# Mutating a minibinder against a transporter-associated domain

The target was a transporter-associated domain-containing protein from Bacteroidota, possibly a single domain of it.

Target sequence: MEEIIGDIKDEFDDEESGNKKIDDFTYIFEGKTMINDVCKAMALPTDTFETTRGDSDSLAGLVLEIAGKFPLVNEEVIAGDFTFVPLEINKNRLDKIRVVIREKETAA

Starting binder: SDRAGLARFADSMEYAIRRARSRRELYRAWRAQRSRLARLARRMGPSIERYFVAHFDNGDFRQGVRLLREFLAQ

Backbone model:
Amino acid sequence: MEEIIGDIKDEFDDEESGNKKIDDFTYIFEGKTMINDVCKAMALPTDTFETTRGDSDSLAGLVLEIAGKFPLVNEEVIAGDFTFVPLEINKNRLDKIRVVIREKETAA
Amino acid sequence: SDRAGLARFADSMEYAIRRARSRRELYRAWRAQRSRLARLARRMGPSIERYFVAHFDNGDFRQGVRLLREFLAQ
Repeated sequence: MEEIIGDIKDEFDDEESGNKKIDDFTYIFEGKTMINDVCKAMALPTDTFETTRGDSDSLAGLVLEIAGKFPLVNEEVIAGDFTFVPLEINKNRLDKIRVVIREKETAA
Repeated sequence: SDRAGLARFADSMEYAIRRARSRRELYRAWRAQRSRLARLARRMGPSIERYFVAHFDNGDFRQGVRLLREFLAQ
């Protein structure tokens, strides 16, 4: 049981080992994380990025689609209420991406 | 020309997307042409090279082809 949990944890930890909630509006994900899983982790509808993701399945692909170029480390890539910041780049991969959710005031 | 070469690459990958029986077969088709895409895109700029190669390296093959064709249509 413990080894099975450990194996599952290692798989999830590897897939989400760089995936962290910093606060209610700030998360860090590995770039390979699926967009639907990003939405789930942030407690957002799975269609949150439907208009901006193009045909991408990965968070890295979403960020590249929004940016329209390969961004630099620490470059802010903005789409609506979301700011994506590449924190780690390895060759042609955005390995870690900070996602910041801008809190909006509800219009009266 | 480099643009004609990129168009032929896009055609090749689009054919592979339509005909491949598995994701492994698509990855193999991509790997066989990765250096060619990189060289063609690099002549247009190293940022352009990284951008297009990244989509295919991520396994976002349909996105890579779509964006490449949009780039070429400009």

The structures and the effect of every mutation were inferred from computed predictions, not measured.

## The binder's loop and its flanking helices

The first trial made D60E, and the modelled interaction became much stronger. Binder Asp60, in the loop between helices 3 and 4, had rested on target Ser56 and hydrogen-bonded to target Ser58 and the backbone of target Asp57. Glu60 kept these contacts and also reached the target's Gly61 and Ser58 backbone. Its extra methylene probably placed the carboxylate better among these hydrogen-bond donors, despite the like charge of target Asp57 nearby. Elsewhere, binder Arg50 and Asp57 gained hydrogen bonds to target Asn92. This variant became the parent sequence, the basis for subsequent mutations.

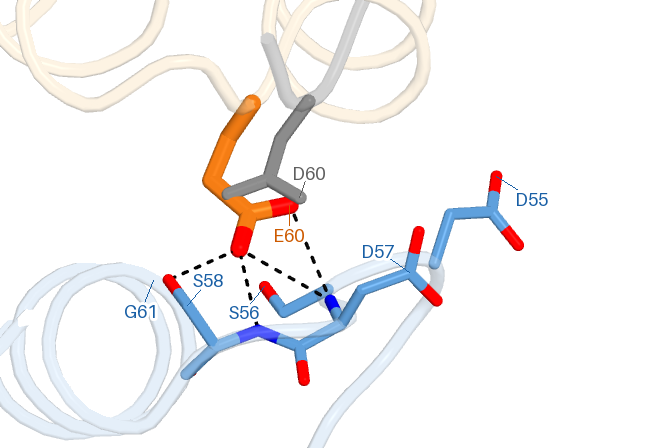
D60E beside target Ser56, Asp57, Ser58 and Gly61, with the old side chain in gray, the new one in orange and target residues in blue. Throughout, dashed lines are the polar contacts of just the one model drawn; the description keeps to bonds found in a majority of the models.

Y51H/E60G/Q63R was strongly disfavored by the calculation. In the parent sequence, binder Tyr51 lay against target Leu64, Gly68 and Lys69, while binder Gln63 hydrogen-bonded to the target's Glu65 and Asp55 backbone. The variant could not be placed reliably on the target. Glycine has no side chain to replace the bonds made by Glu60, but any of the three mutations could have contributed.

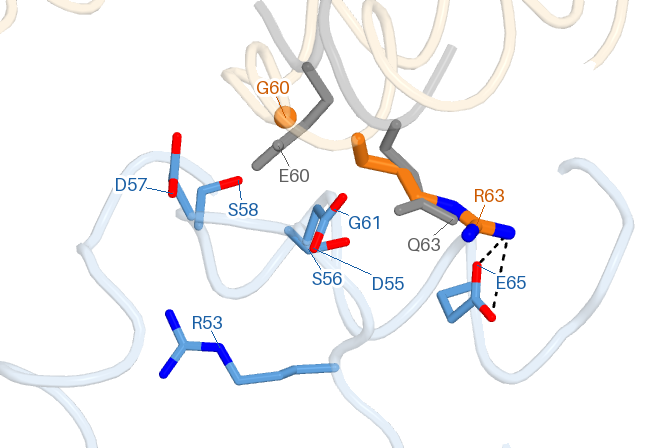
Q63R and E60G near target Asp55, Ser56, Ser58 and Glu65.

With R50L/D57Y/E60L, the modelled interaction got much weaker. Binder Arg50 had touched target Phe70 and hydrogen-bonded to the target's Lys91 backbone and Asn92, the latter also a partner of binder Asp57. No dependable binding arrangement emerged. Leucine side chains cannot form hydrogen bonds, so the loss of polar anchors at separate sites was a plausible cause.

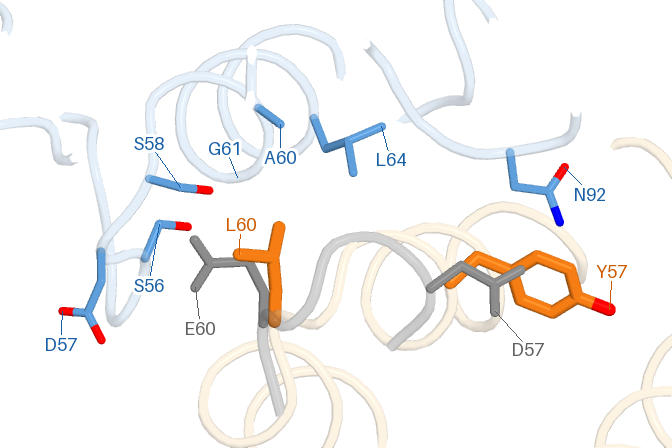
E60L and D57Y laid onto the parent's pose, with target Ser56, Ser58 and Asn92.

The next trial, Y51R/E60D/Q63I, was also heavily disfavored, and its position on the target was uncertain. It undid the useful lengthening at binder position 60, replaced the aromatic ring at 51 with a flexible cation and removed the amide at 63. Only the aspartate had been compared with glutamate on its own.

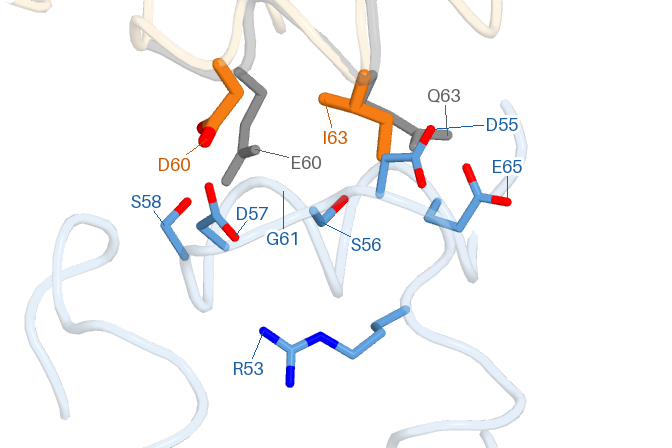
E60D and Q63I superimposed on the parent's pose, near target Asp55, Ser58 and Glu65.

## Helix 3 and the target's Asn92 region

D57S/N58L/E60D greatly weakened the modelled interaction. Binder Asn58, on helix 3, had sat against target Ala60 and hydrogen-bonded to the backbones of target Asn92 and Leu94. Leucine is similar in size but lacks the amide, and the other mutations shortened hydrogen-bonding side chains. Without a trustworthy model of the complex, the contacts could not show which change mattered most.

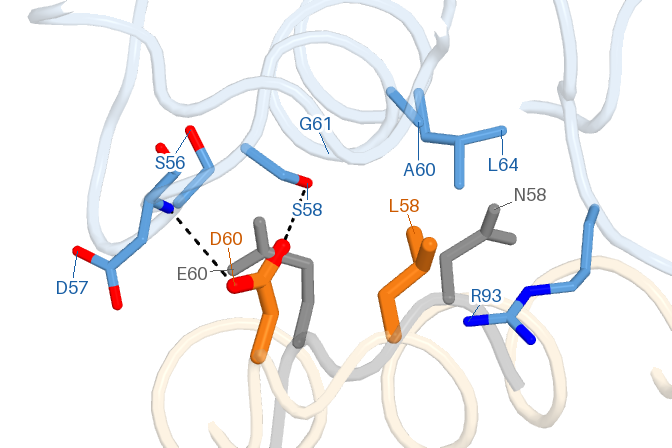
E60D and N58L with target Ser58, Ala60, Leu64 and Arg93.

N58M, tried alone, was strongly disfavored by the calculation. Binder Met58 still touched target Ala60 and extended to target Leu64 and Arg93, but the hydrogen bonds to the target's Asn92 and Leu94 backbones disappeared. In this parent sequence, broader nonpolar contact apparently could not repay their loss. Covering backbone groups without offering them a polar partner is often costly.

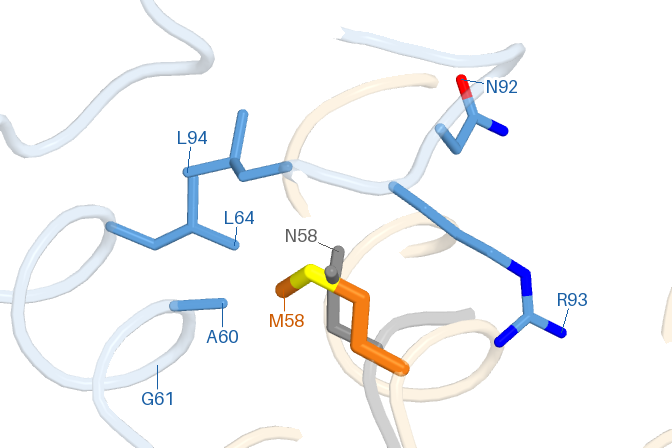
N58M among target Ala60, Leu64, Asn92, Arg93 and Leu94.

Combining A54I/N58V/E60F made the modelled interaction far weaker. The small binder Ala54 had fitted against target Leu64 and Phe70, where isoleucine may have been too bulky. The variant also gave up polar side chains at 58 and 60, however, and had no reliable docked structure in which to check for crowding.

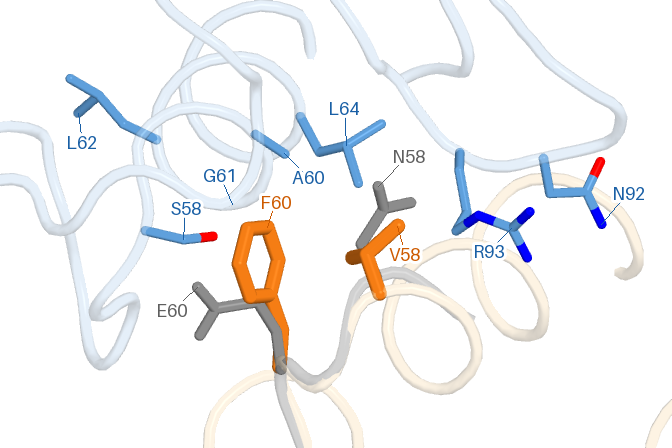
E60F and N58V overlaid on the parent's pose, beside target Ser58, Ala60, Leu64 and Asn92.

## The supporting helices and the surface around target Leu64

A7L was favored by the calculation. Neither alanine nor leucine at this site in binder helix 1 made lasting contact with the target. At the interface, binder Gln63 exchanged its hydrogen bonds to target Asp55 and Glu65 for ones to the backbones of target Ser56 and Gly61. Leucine may have adjusted the binder's internal packing, but the contacts gave no direct explanation. A7L joined D60E in the parent sequence.

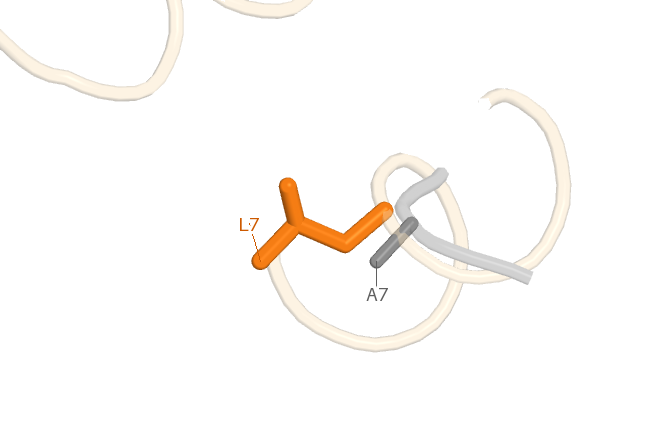
A7L, with no target residue near enough to be drawn.

A54Y/H55V/Q63N was disfavored by a wide margin. Binder Ala54 and His55 had both touched target Leu64, and the variant found no convincing placement. Tyrosine demanded much more room at 54, valine is a poorer helix former than many other nonpolar residues, and asparagine shortened the amide's reach at 63. These possible costs could not be separated.

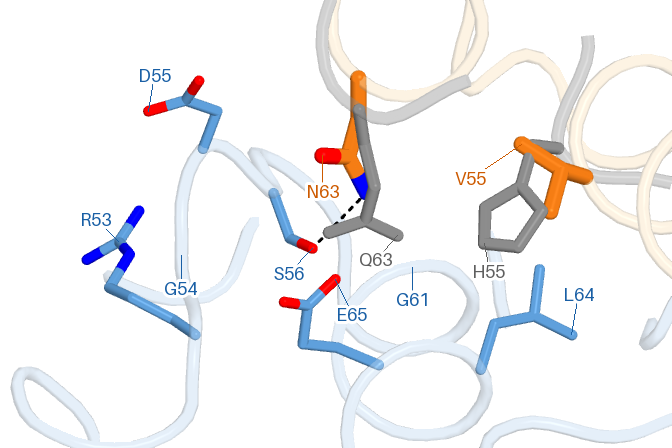
Q63N and H55V near target Ser56, Gly61, Leu64 and Glu65.

With R39I/P46A/H55L, the modelled interaction got stronger. Of these binder positions, only 55 steadily touched the target, with leucine taking over histidine's contact on target Leu64. An aliphatic side chain should suit that nonpolar partner, and replacing Pro46 might have steadied helix 3, but no single mutation could be credited. All three were carried into the parent sequence.

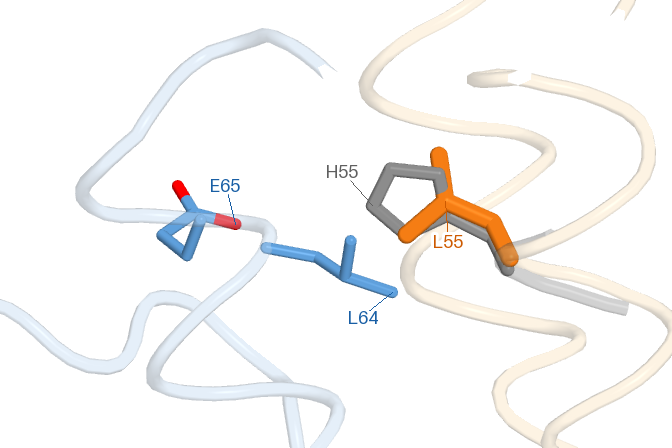
H55L beside target Leu64 and Glu65.

## Helix 4 and target Glu65

L67R left the modelled interaction essentially unchanged. Binder Leu67 had leaned on target Glu65, whereas Arg67 formed a salt bridge with it and a hydrogen bond to its backbone. The cost of desolvating and ordering a long charged side chain may have cancelled the attraction. The parent sequence kept Leu67.

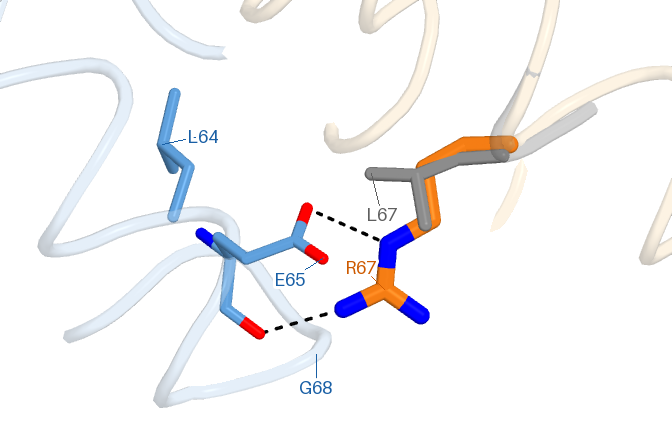
L67R with target Leu64, Glu65 and Gly68.

The calculation strongly disfavored Q63L. In this parent sequence, binder Gln63 touched target Ser56 and Gly61 and hydrogen-bonded to the target's Gly61 backbone and Glu65. Leu63 lay against all of these, as well as target Asp55, but made no hydrogen bonds. This acidic, polar patch seemed to need a bonding partner more than a side chain that merely filled the space.

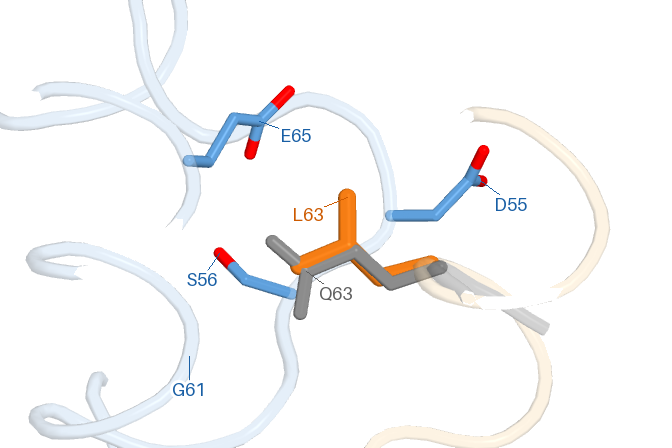
Q63L among target Asp55, Ser56, Gly61 and Glu65.

L26A/M44P/Q63L likewise gave a much weaker modelled interaction. Binder Leu63 again lacked glutamine's hydrogen bonds, and binder Arg50 lost its hold on the target's Phe70 and Lys91 backbone. Positions 26 and 44, in binder helix 2, had no persistent target contact. Changing them may have disturbed the fold, although Q63L had already caused a large loss by itself.

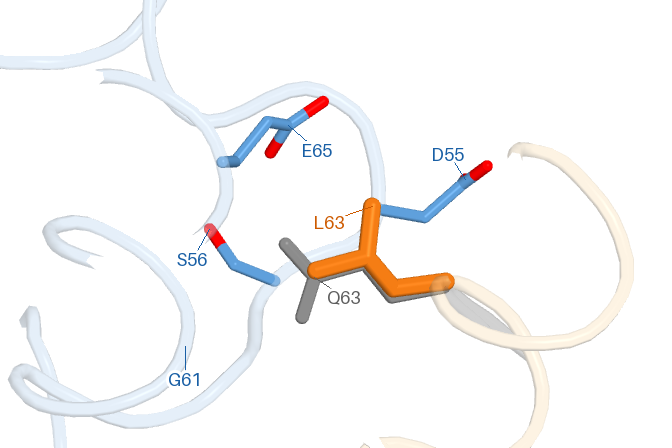
Q63L in the triple variant, with target Asp55, Ser56, Gly61 and Glu65.

## The face of helix 3 and its neighbors

N58M was then tried in the updated parent sequence, and the calculation was about indifferent to it. Here binder Asn58 bonded only to the backbone of target Asn92, and Met58 traded that bond for contact with target Ala60 and Leu64. Earlier, asparagine had also bonded to target Leu94, so there may now have been less to lose. The same mutation could thus have different effects in different backgrounds. Asn58 was retained.

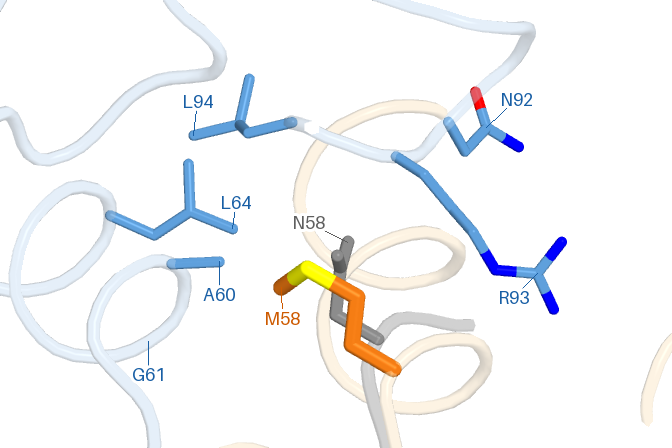
N58M near target Ala60, Leu64, Asn92 and Leu94.

S35G/N58M/Q63L weakened the modelled interaction. Binder Met58 touched target Ala60, Leu64 and Arg93, Leu63 sat on the polar patch without hydrogen bonds, and binder position 35 made no stable target contact. Q63L was the likeliest cause, though the contacts did not explain why the loss was smaller than with that mutation alone.

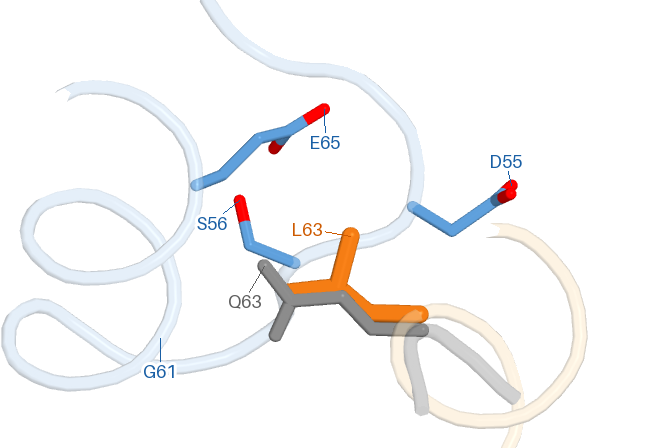
Q63L from S35G/N58M/Q63L, beside target Asp55, Ser56, Gly61 and Glu65.

R50M/N58S/E60F was heavily disfavored by the calculation. Binder Met50 stayed on target Phe70 but lost arginine's hydrogen bonds to target Lys91 and Asn92, while binder Ser58 preserved the bond to the Asn92 backbone. Binder Phe60 left the target's Ser56 to Ser58 loop and lay on its Ala60, Gly61 and Leu64. The polar contacts lost at 50 and 60 probably outweighed the new packing.

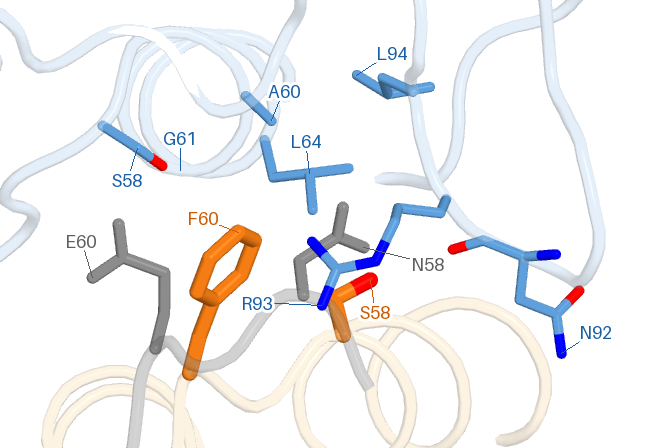
E60F and N58S with target Ser58, Ala60, Gly61, Leu64 and Asn92.

After Y51E/N58E/Q63I, the modelled interaction was far weaker. No bound arrangement was predicted with confidence, so only general chemistry could suggest why. The binder had gained negative charge opposite an already acidic target while losing both the Tyr51 ring and the Gln63 amide.

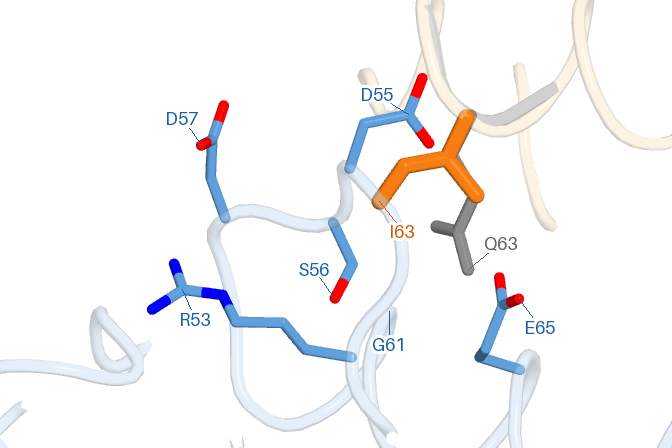
Q63I laid onto the parent's pose, near target Asp55, Ser56, Gly61 and Glu65.

R34K/R36P/Y51F was strongly disfavored. Binder Phe51 kept the ring's contacts with target Leu64, Gly68 and Lys69 but, lacking a hydroxyl, lost the hydrogen bond to the Leu64 backbone. In binder helix 2, Lys34 gave up arginine's glancing contact with target Asn92, and Pro36 may have broken the helix. Either the missing hydroxyl or the proline could have accounted for much of the loss.

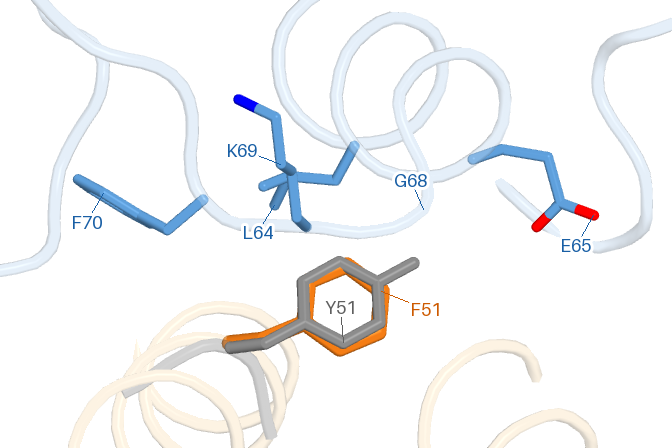
Y51F against target Leu64, Gly68, Lys69 and Phe70.

## The whole interface

The best design overall carried A7L/R39I/P46A/H55L/D60E. Its interface was predicted with confidence, and its modelled interaction was much stronger than that of the starting binder.

Final binder: SDRAGLLRFADSMEYAIRRARSRRELYRAWRAQRSRLAILARRMGASIERYFVALFDNGEFRQGVRLLREFLAQ

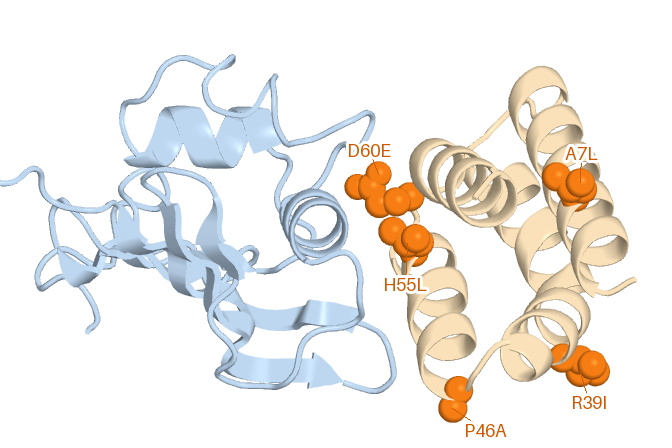
The final complex, with the target in pale blue, the binder in pale orange and side chains that differ from the start as orange spheres.

The predictions favored a binder that hydrogen-bonded to the target's exposed backbone. The clearest preferences were for glutamate at binder position 60, long enough to engage the target's Ser56 to Ser58 loop, and glutamine at 63, whose amide could bond to target Gly61 and Glu65. Binder Arg66 added salt bridges to target Asp55 and Glu65, although it was never varied.

Along helix 3, the favored design covered target Leu64 and Phe70 with Arg50, Tyr51, a small Ala54 and a nonpolar Leu55. Binder Tyr51 also bonded to the target's Leu64 backbone, while binder Arg50, Asp57 and Asn58 supplied polar partners for target Asn92. Most of these positions were changed only in combinations, so their individual needs remained less certain, and the value of Asn58 depended on the background.

The calculations argued against shortening Glu60 or exchanging the polar anchors, especially Gln63, for hydrophobic side chains, even ones that touched more of the target. Variants with proline in helix 2 or added acids on helix 3 were also disfavored, though always alongside other mutations. Overall, the predictions favored nonpolar packing around target Leu64 and Phe70, flanked by polar side chains long enough to reach the target's loops.